Fitting a small helical binder to a charged enzyme surface

A surface crowded with lysines and arginines poses an awkward chemical problem. Acidic side chains can pair with them, but water competes for every charge, while the aromatic rings scattered between them call for nonpolar contact. Such was the site on RNA 2',3'-cyclic phosphodiesterase from Halobacillus, approached here with a 66-residue minibinder. All structures and binding effects below came from model predictions and are not experimental findings.

Target sequence: MTSHYFVGIPIDPSVIPFLSNWQETLQQHMDYKVWTHPEDFHITLKFLGPSSAEQLQSFVTRLDECDWPEAFSLTIGPGGYFGNPEKPRVFHVNVNLVPALKKIHQLVEEAGKHAGFALEDRRYTPHITLAKKWKGGQSPLIKEADLFAEKVELKVDRFCIFQIHPQQTPKYHKTAVYNLRKGPINGTAN

Starting binder: MKSKDEIEDIVNQILDIAGSADLREALSELIYEIENGIMTEDEAIEEIKEILEDIEYEKNLRKLRR

The two are predicted to dock like this:
Amino acid sequence: MTSHYFVGIPIDPSVIPFLSNWQETLQQHMDYKVWTHPEDFHITLKFLGPSSAEQLQSFVTRLDECDWPEAFSLTIGPGGYFGNPEKPRVFHVNVNLVPALKKIHQLVEEAGKHAGFALEDRRYTPHITLAKKWKGGQSPLIKEADLFAEKVELKVDRFCIFQIHPQQTPKYHKTAVYNLRKGPINGTAN
Amino acid sequence: MKSKDEIEDIVNQILDIAGSADLREALSELIYEIENGIMTEDEAIEEIKEILEDIEYEKNLRKLRR
Repeated sequence: MTSHYFVGIPIDPSVIPFLSNWQETLQQHMDYKVWTHPEDFHITLKFLGPSSAEQLQSFVTRLDECDWPEAFSLTIGPGGYFGNPEKPRVFHVNVNLVPALKKIHQLVEEAGKHAGFALEDRRYTPHITLAKKWKGGQSPLIKEADLFAEKVELKVDRFCIFQIHPQQTPKYHKTAVYNLRKGPINGTAN
Repeated sequence: MKSKDEIEDIVNQILDIAGSADLREALSELIYEIENGIMTEDEAIEEIKEILEDIEYEKNLRKLRR
């Protein structure tokens, strides 16, 4: 029996009410089969899929050898989507691809390649999924995009390997945590 | 049984032509849901049709952007 995994950035609890509020607003316009549970919000770095214990062990060994960037901040928003704008299969929150995030993504992809996972050579589009598997309704991004125009800061101080338990709620369980170093401390600014 | 294996074979073939990381992730997740008995074969066929529509939409969008 082979479990499925992915690598991702968990969302700081202070940002979860913002995301949940957008889900509530979206529910007034659209119907989706899957609405992300508050404890399952994340930014995917790499989808691993079915992973043997040997592949994961090799992957973890490579991750432990990486020189990770320091903790950093992201801007998230505005709302976005994947798929046909008339039938958006995924409704998400955009994430800006700052240099530190790009570097983490690159290092994770390299580690995965050395551990036998497929290299993702398509453009990396970081995002936070609010809902997926469209079932009806009209996207508010067409005529009411200002409902999803706000941008907020998200602090990133770690990333994780998640195991997927699809019959549970929440379904993403951390199996490894990689803490990023704190930057230089300024006693007056902090 | 056989229908489940045939669906998984089709999904694996579609993975090679998916134009974006999110579509590849959706296909892999669909396999996992089938394996775990969360999704029936009929539901999987409907999901595959929706994913194929998105693949076609992406291809057409690339043509129009030029």

The binder's second helix ran past the target's Glu120, Phe82, Phe47 and His4, while its third faced Lys133, Arg89 and the loop from Gly83 to Lys87. A script made each mutant from the running best, initially the starting binder, and replacements were carried forward only when the mutant outranked it.

Glu29→Val, in the second helix, was predicted to be deleterious. The glutamate had formed salt bridges with the target's Lys132 and Lys171, whereas valine rested against its Phe47. The binder's Tyr32 and Asn36 also lost hydrogen bonds. A small nonpolar contact apparently could not pay for the missing charge pairs.

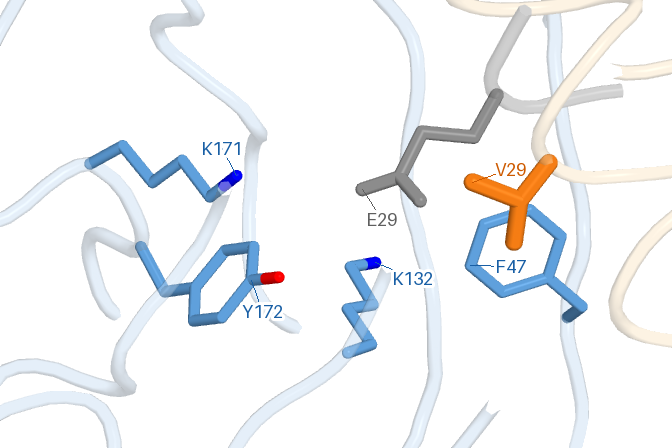
Glu29→Val, with the old side chain in gray, the new one in orange, and target residues including Phe47, Lys132 and Lys171 in blue. In every panel, a dashed line is a polar contact in that particular model; the description keeps to bonds found in a majority of the models.

A mutant combining Ala21→Arg, Glu25→Leu, Glu29→Asn and Asp54→Tyr ranked far lower, and the model could not place it reliably. The original residues had met the target's Glu120, Phe47, Lys132 and Lys171, and Arg89, respectively. Stripping acids from a binder facing so much positive charge was a plausible cause, though no single replacement could be blamed.

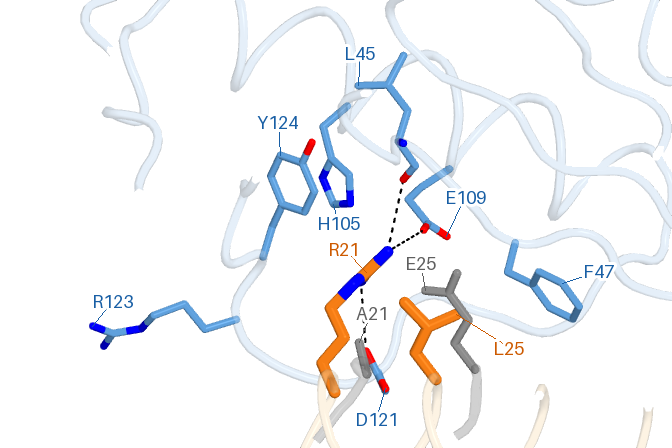
Ala21→Arg and Glu25→Leu near the target's Phe47, His105, Arg123 and Tyr124.

Ser20→Glu, Glu25→Arg, Glu33→Gln and Met39→Trp together were predicted to be severely damaging, leaving the binding geometry uncertain. The loop residues Ser20 and Met39 had only grazed the target. The other replacements reversed a charge beside the target's Phe47 and removed the acid paired with its Lys133, either of which might have hurt.

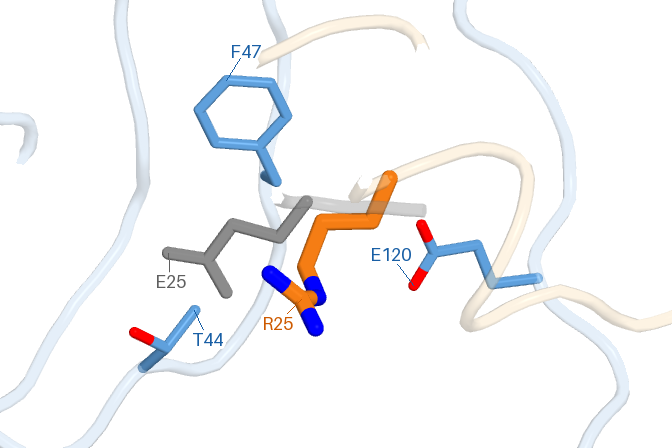
Glu25→Arg beside the target's Thr44, Phe47 and Glu120.

With Arg24→Met, Glu25→Asp, Glu29→Asp and Tyr57→Trp, the design was far inferior by the score, and no dependable complex emerged. Methionine could not reproduce the salt bridge to the target's Glu120, and tryptophan added bulk against its Gly83 to Pro85 stretch. The aspartates kept their charge but may have lacked the reach for the target's Phe47 and Lys132.

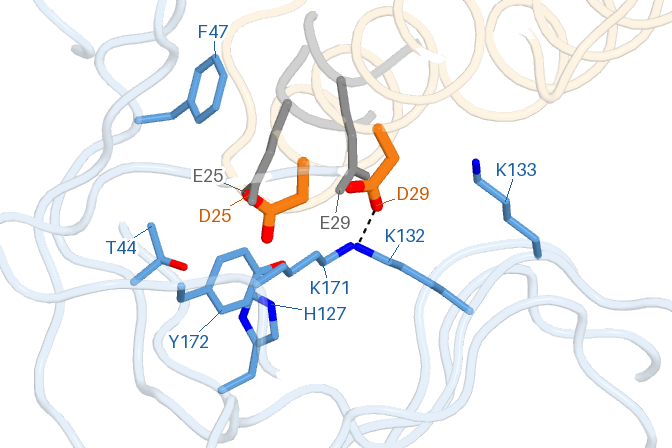
Glu29→Asp and Glu25→Asp among the target's Thr44, Phe47, Lys132 and Lys171.

Ala26→Leu alone was predicted to be strongly deleterious. This second-helix alanine had only brushed the target's Arg89, and the leucine mutant had no trustworthy placement. Little contact need not mean spare room, and the larger side chain may have obstructed the helix's approach.

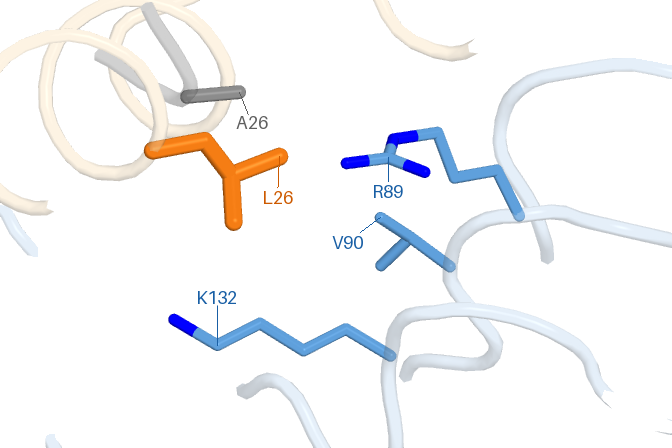
Ala26→Leu near the target's Arg89, Val90 and Lys132.

In the third helix, Asp54→Glu was predicted to be neutral. The longer acid kept the salt bridge with the target's Arg89 and reached Gly83, hydrogen bonding to its backbone, while the binder's Tyr57 lost touch with that glycine. The exchange seemed to even out, and aspartate stayed.

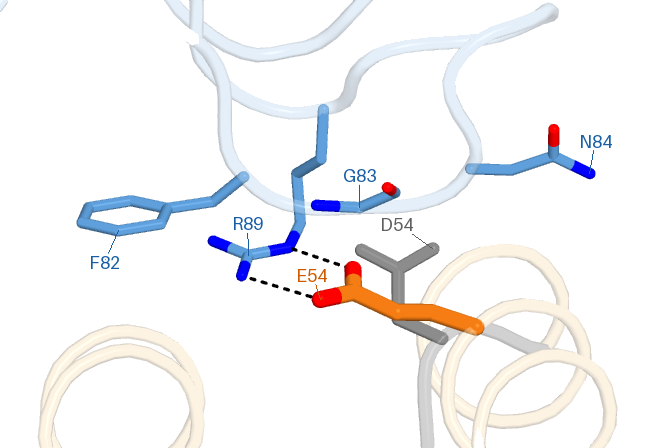
Asp54→Glu with the target's Phe82, Gly83, Asn84 and Arg89.

Glu47→Lys, also in the third helix, ranked much lower. The glutamate had lain against the target's Lys133, and with lysine the model found no convincing arrangement. Bringing a positive charge up to another was the likely difficulty.

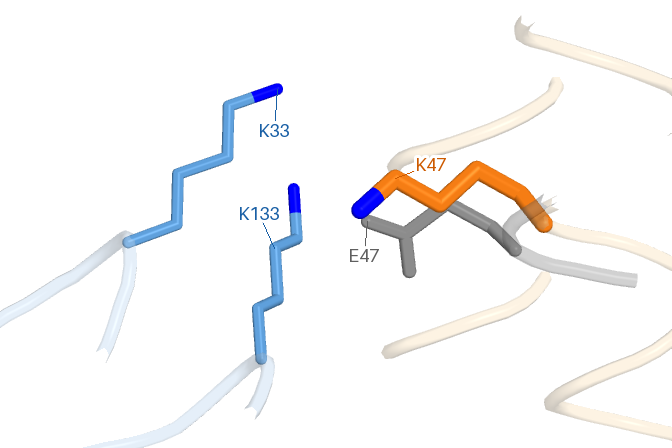
Glu47→Lys facing the target's Lys33 and Lys133.

Asp22→His, in the second helix, was predicted to be beneficial and gave a new running best. Histidine kept the contact with the target's Phe82 but gave up the salt bridge to Arg89. That arginine also lost the binder's Asp54 as a charge partner, pairing instead with Glu47 and touching Ile51, while the binder's Arg24 gained contact with the target's Arg122. A ring may have suited the phenylalanine better than a carboxylate, particularly with another acid available for Arg89.

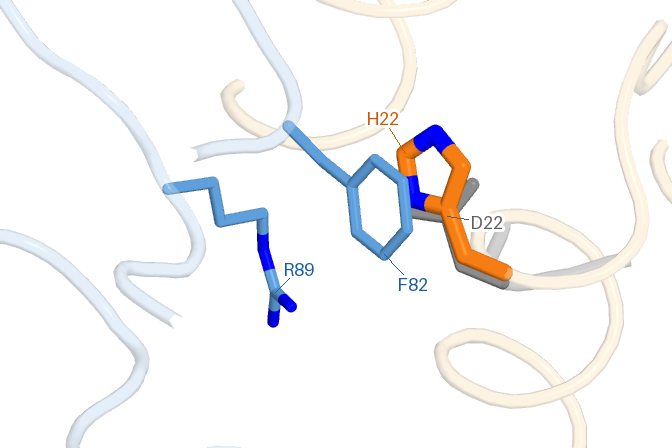
Asp22→His beside the target's Phe82 and Arg89.

The mutant carrying Ala21→Trp, His22→Gly, Asn36→His and Glu47→Asp was inferior by a wide margin. Tryptophan spread from the target's Glu120 onto Phe47, His105, Tyr124 and Thr125. Glycine, however, abandoned the target's Phe82 for a backbone hydrogen bond to Arg89, histidine swapped Pro166 and Gln167 for Met1 and His4, and aspartate formed its salt bridge with Lys133 instead of Arg89. The binder's Tyr32 also loosened. Glycine may have weakened the helix, but the causes could not be separated.

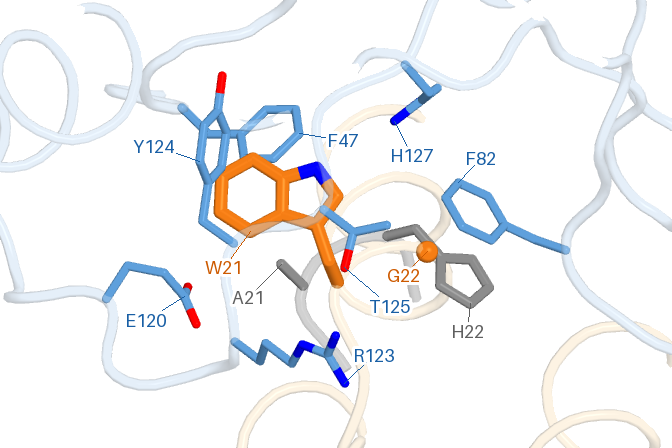
Ala21→Trp and His22→Gly among the target's Phe47, Phe82, Glu120 and Tyr124.

Ile51→Val was predicted to be tolerated, with no real change in rank. The shorter side chain largely withdrew from the target's Arg89, and the binder's Arg24 lost contact with the target's Arg122. Neither contact appeared essential, and isoleucine remained.

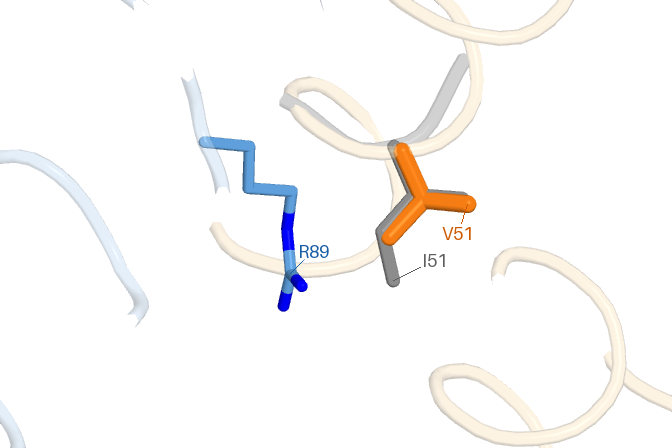
Ile51→Val next to the target's Arg89.

Glu47→Lys, now on the His22 background, was inferior by the score. Lysine still lay against the target's Lys133 and hydrogen bonded to the Trp134 backbone, but the salt bridge to Arg89 was gone. Although the binder's His22 and Asp54 picked up that arginine, its Glu53 lost the target's Lys87. The penalty was smaller than before, yet both results suggested that positive charge was unwelcome here.

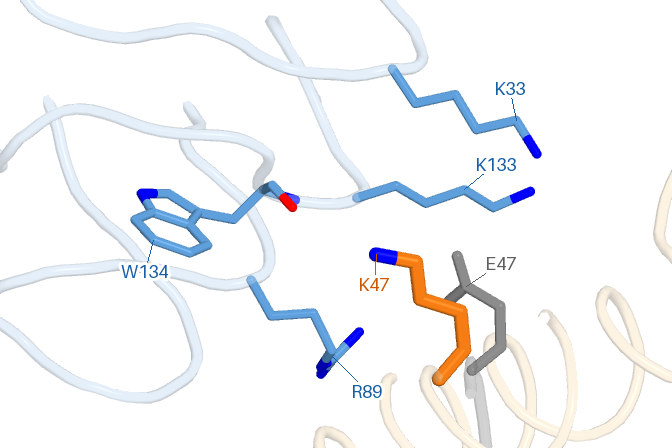
Glu47→Lys with the target's Lys33, Arg89, Lys133 and Trp134.

Ser28→Met was predicted to be advantageous, and this mutant became the running best. Both residues sat against the target's Phe47, and no contacts changed elsewhere. Methionine's flexible, sulfur-bearing chain probably covered the ring more fully than a small polar serine could.

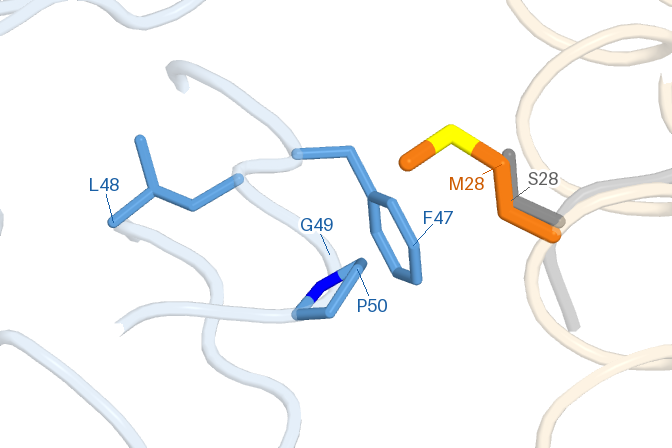
Ser28→Met by the target's Phe47, Leu48, Gly49 and Pro50.

Ala21→Phe ranked lower. The ring kept alanine's contact with the target's Glu120 and added Tyr124 and His127, while the binder's Asp16 and Glu25 gained hydrogen bonds. Farther along the helix, though, the binder's Tyr32 lost its hydrogen bonds to the target backbone at His4 and Ile164. Fitting the ring at one end may have unseated the tyrosine at the other.

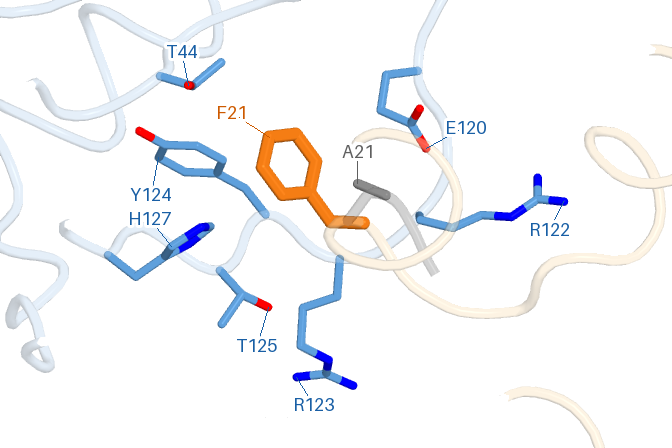
Ala21→Phe among the target's Glu120, Tyr124, Thr125 and His127.

Arg24→Leu was predicted to be damaging. Leucine still touched the target's Arg122 and removed a close pairing of like charges, but it forfeited the salt bridge with Glu120. New backbone hydrogen bonds formed nearby, while the binder's Glu53 and Tyr57 lost contacts. The arginine's salt bridge was apparently worth the repulsion.

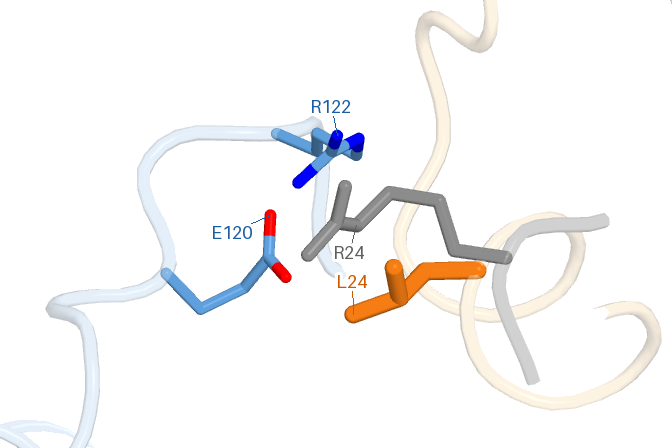
Arg24→Leu near the target's Glu120 and Arg122.

The conservative replacement Glu35→Asp was predicted to be deleterious. Late in the second helix, glutamate had leaned on the target's Met1, whereas aspartate held no lasting contact. The binder's Glu29 lost the target's Lys171, and its Tyr32 slipped from the target's Ser3 and His4 backbone. Since charge was unchanged, shorter reach or aspartate's poorer fit in helices probably mattered.

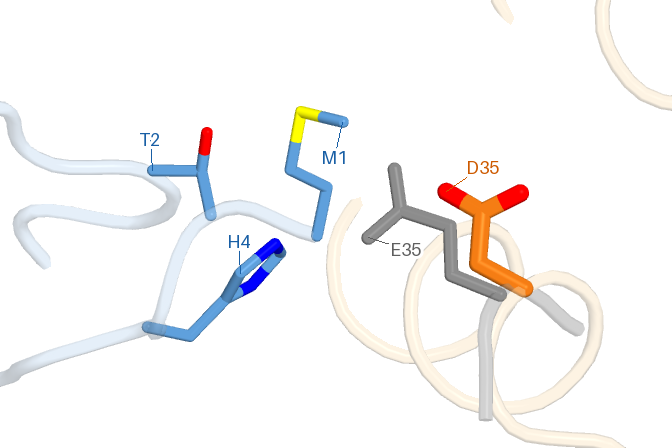
Glu35→Asp beside the target's Met1, Thr2 and His4.

A mutant joining Ala21→Phe, Tyr32→Thr, Asn36→Phe and Met39→Val was superior by the score and took over as the running best. Phe21 again met the target's Glu120, Tyr124 and His127. Threonine gave up tyrosine's broad footprint but touched and hydrogen bonded to the target's His4. Phe36 kept asparagine's contact with the target's Pro166 and backbone hydrogen bond to Gln167, and extended to Met1 and His4. Val39, like methionine, only skimmed the target's Lys133. The binder's Glu25 moved from the target's Phe47 to Thr44, and its Glu29 lost the target's Lys171.

Since Phe21 had ranked lower alone, its companions made the difference. Perhaps the smaller residue at 32 and the ring at 36 suited the position that Phe21 imposed on the helix, but none of the companions was tested separately.

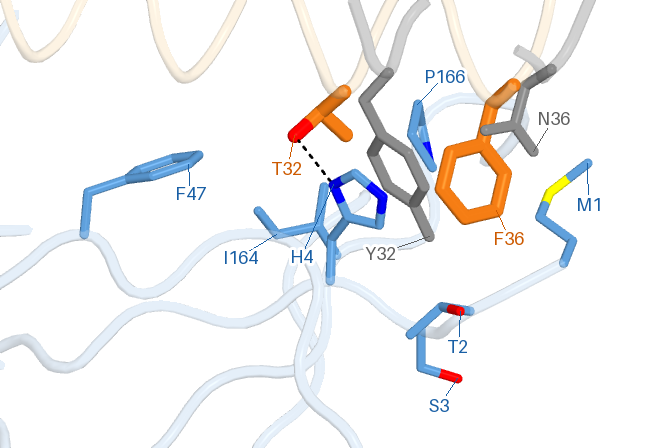
Tyr32→Thr and Asn36→Phe with the target's Met1, His4, Ile164 and Pro166.

Ala26→Val ranked lower. Like alanine, valine made only glancing contact with the target's Arg89, and the binder's Glu47 even gained a salt bridge to the target's Lys133, so the contacts did not explain the drop. Together with the leucine result, it suggested little tolerance for bulk here.

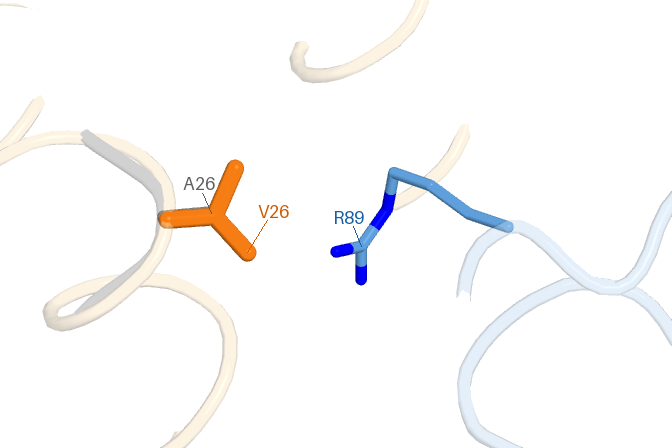
Ala26→Val close to the target's Arg89.

The overall best design thus carried Ala21→Phe, Asp22→His, Ser28→Met, Tyr32→Thr, Asn36→Phe and Met39→Val. It ranked far higher than the start, and its interface was predicted with confidence.

Final binder: MKSKDEIEDIVNQILDIAGSFHLREALMELITEIEFGIVTEDEAIEEIKEILEDIEYEKNLRKLRR

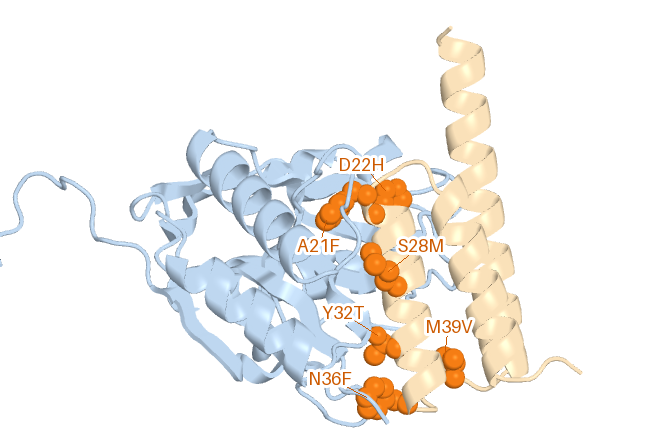
The final complex, with the target in pale blue, the binder in pale orange, and side chains that differ from the start as orange spheres.

For this target, the predictions favored a second helix that covered the exposed rings, with histidine at binder position 22 against the target's Phe82 and methionine at 28 against its Phe47. They favored phenylalanines at 21 and 36, reaching the target's Tyr124 and His127 at one end and His4 and Pro166 at the other, but only in a set that included Thr32 and Val39.

Around these, the preferred binder kept its charge pairs: Arg24 with the target's Glu120, Glu29 with its Lys132, and an acid of either length at 54 with its Arg89. Binder Glu33 and Glu53 also paired with lysines, and Tyr57 lay along the target's Gly83 to Pro85, though none was tested alone. The predictions argued against enlarging the binder's Ala26, shortening Glu35, placing lysine at 47, trading the charges at 24 or 29 for nonpolar side chains, or adding a large ring at 21 without adjusting the far end of the interface.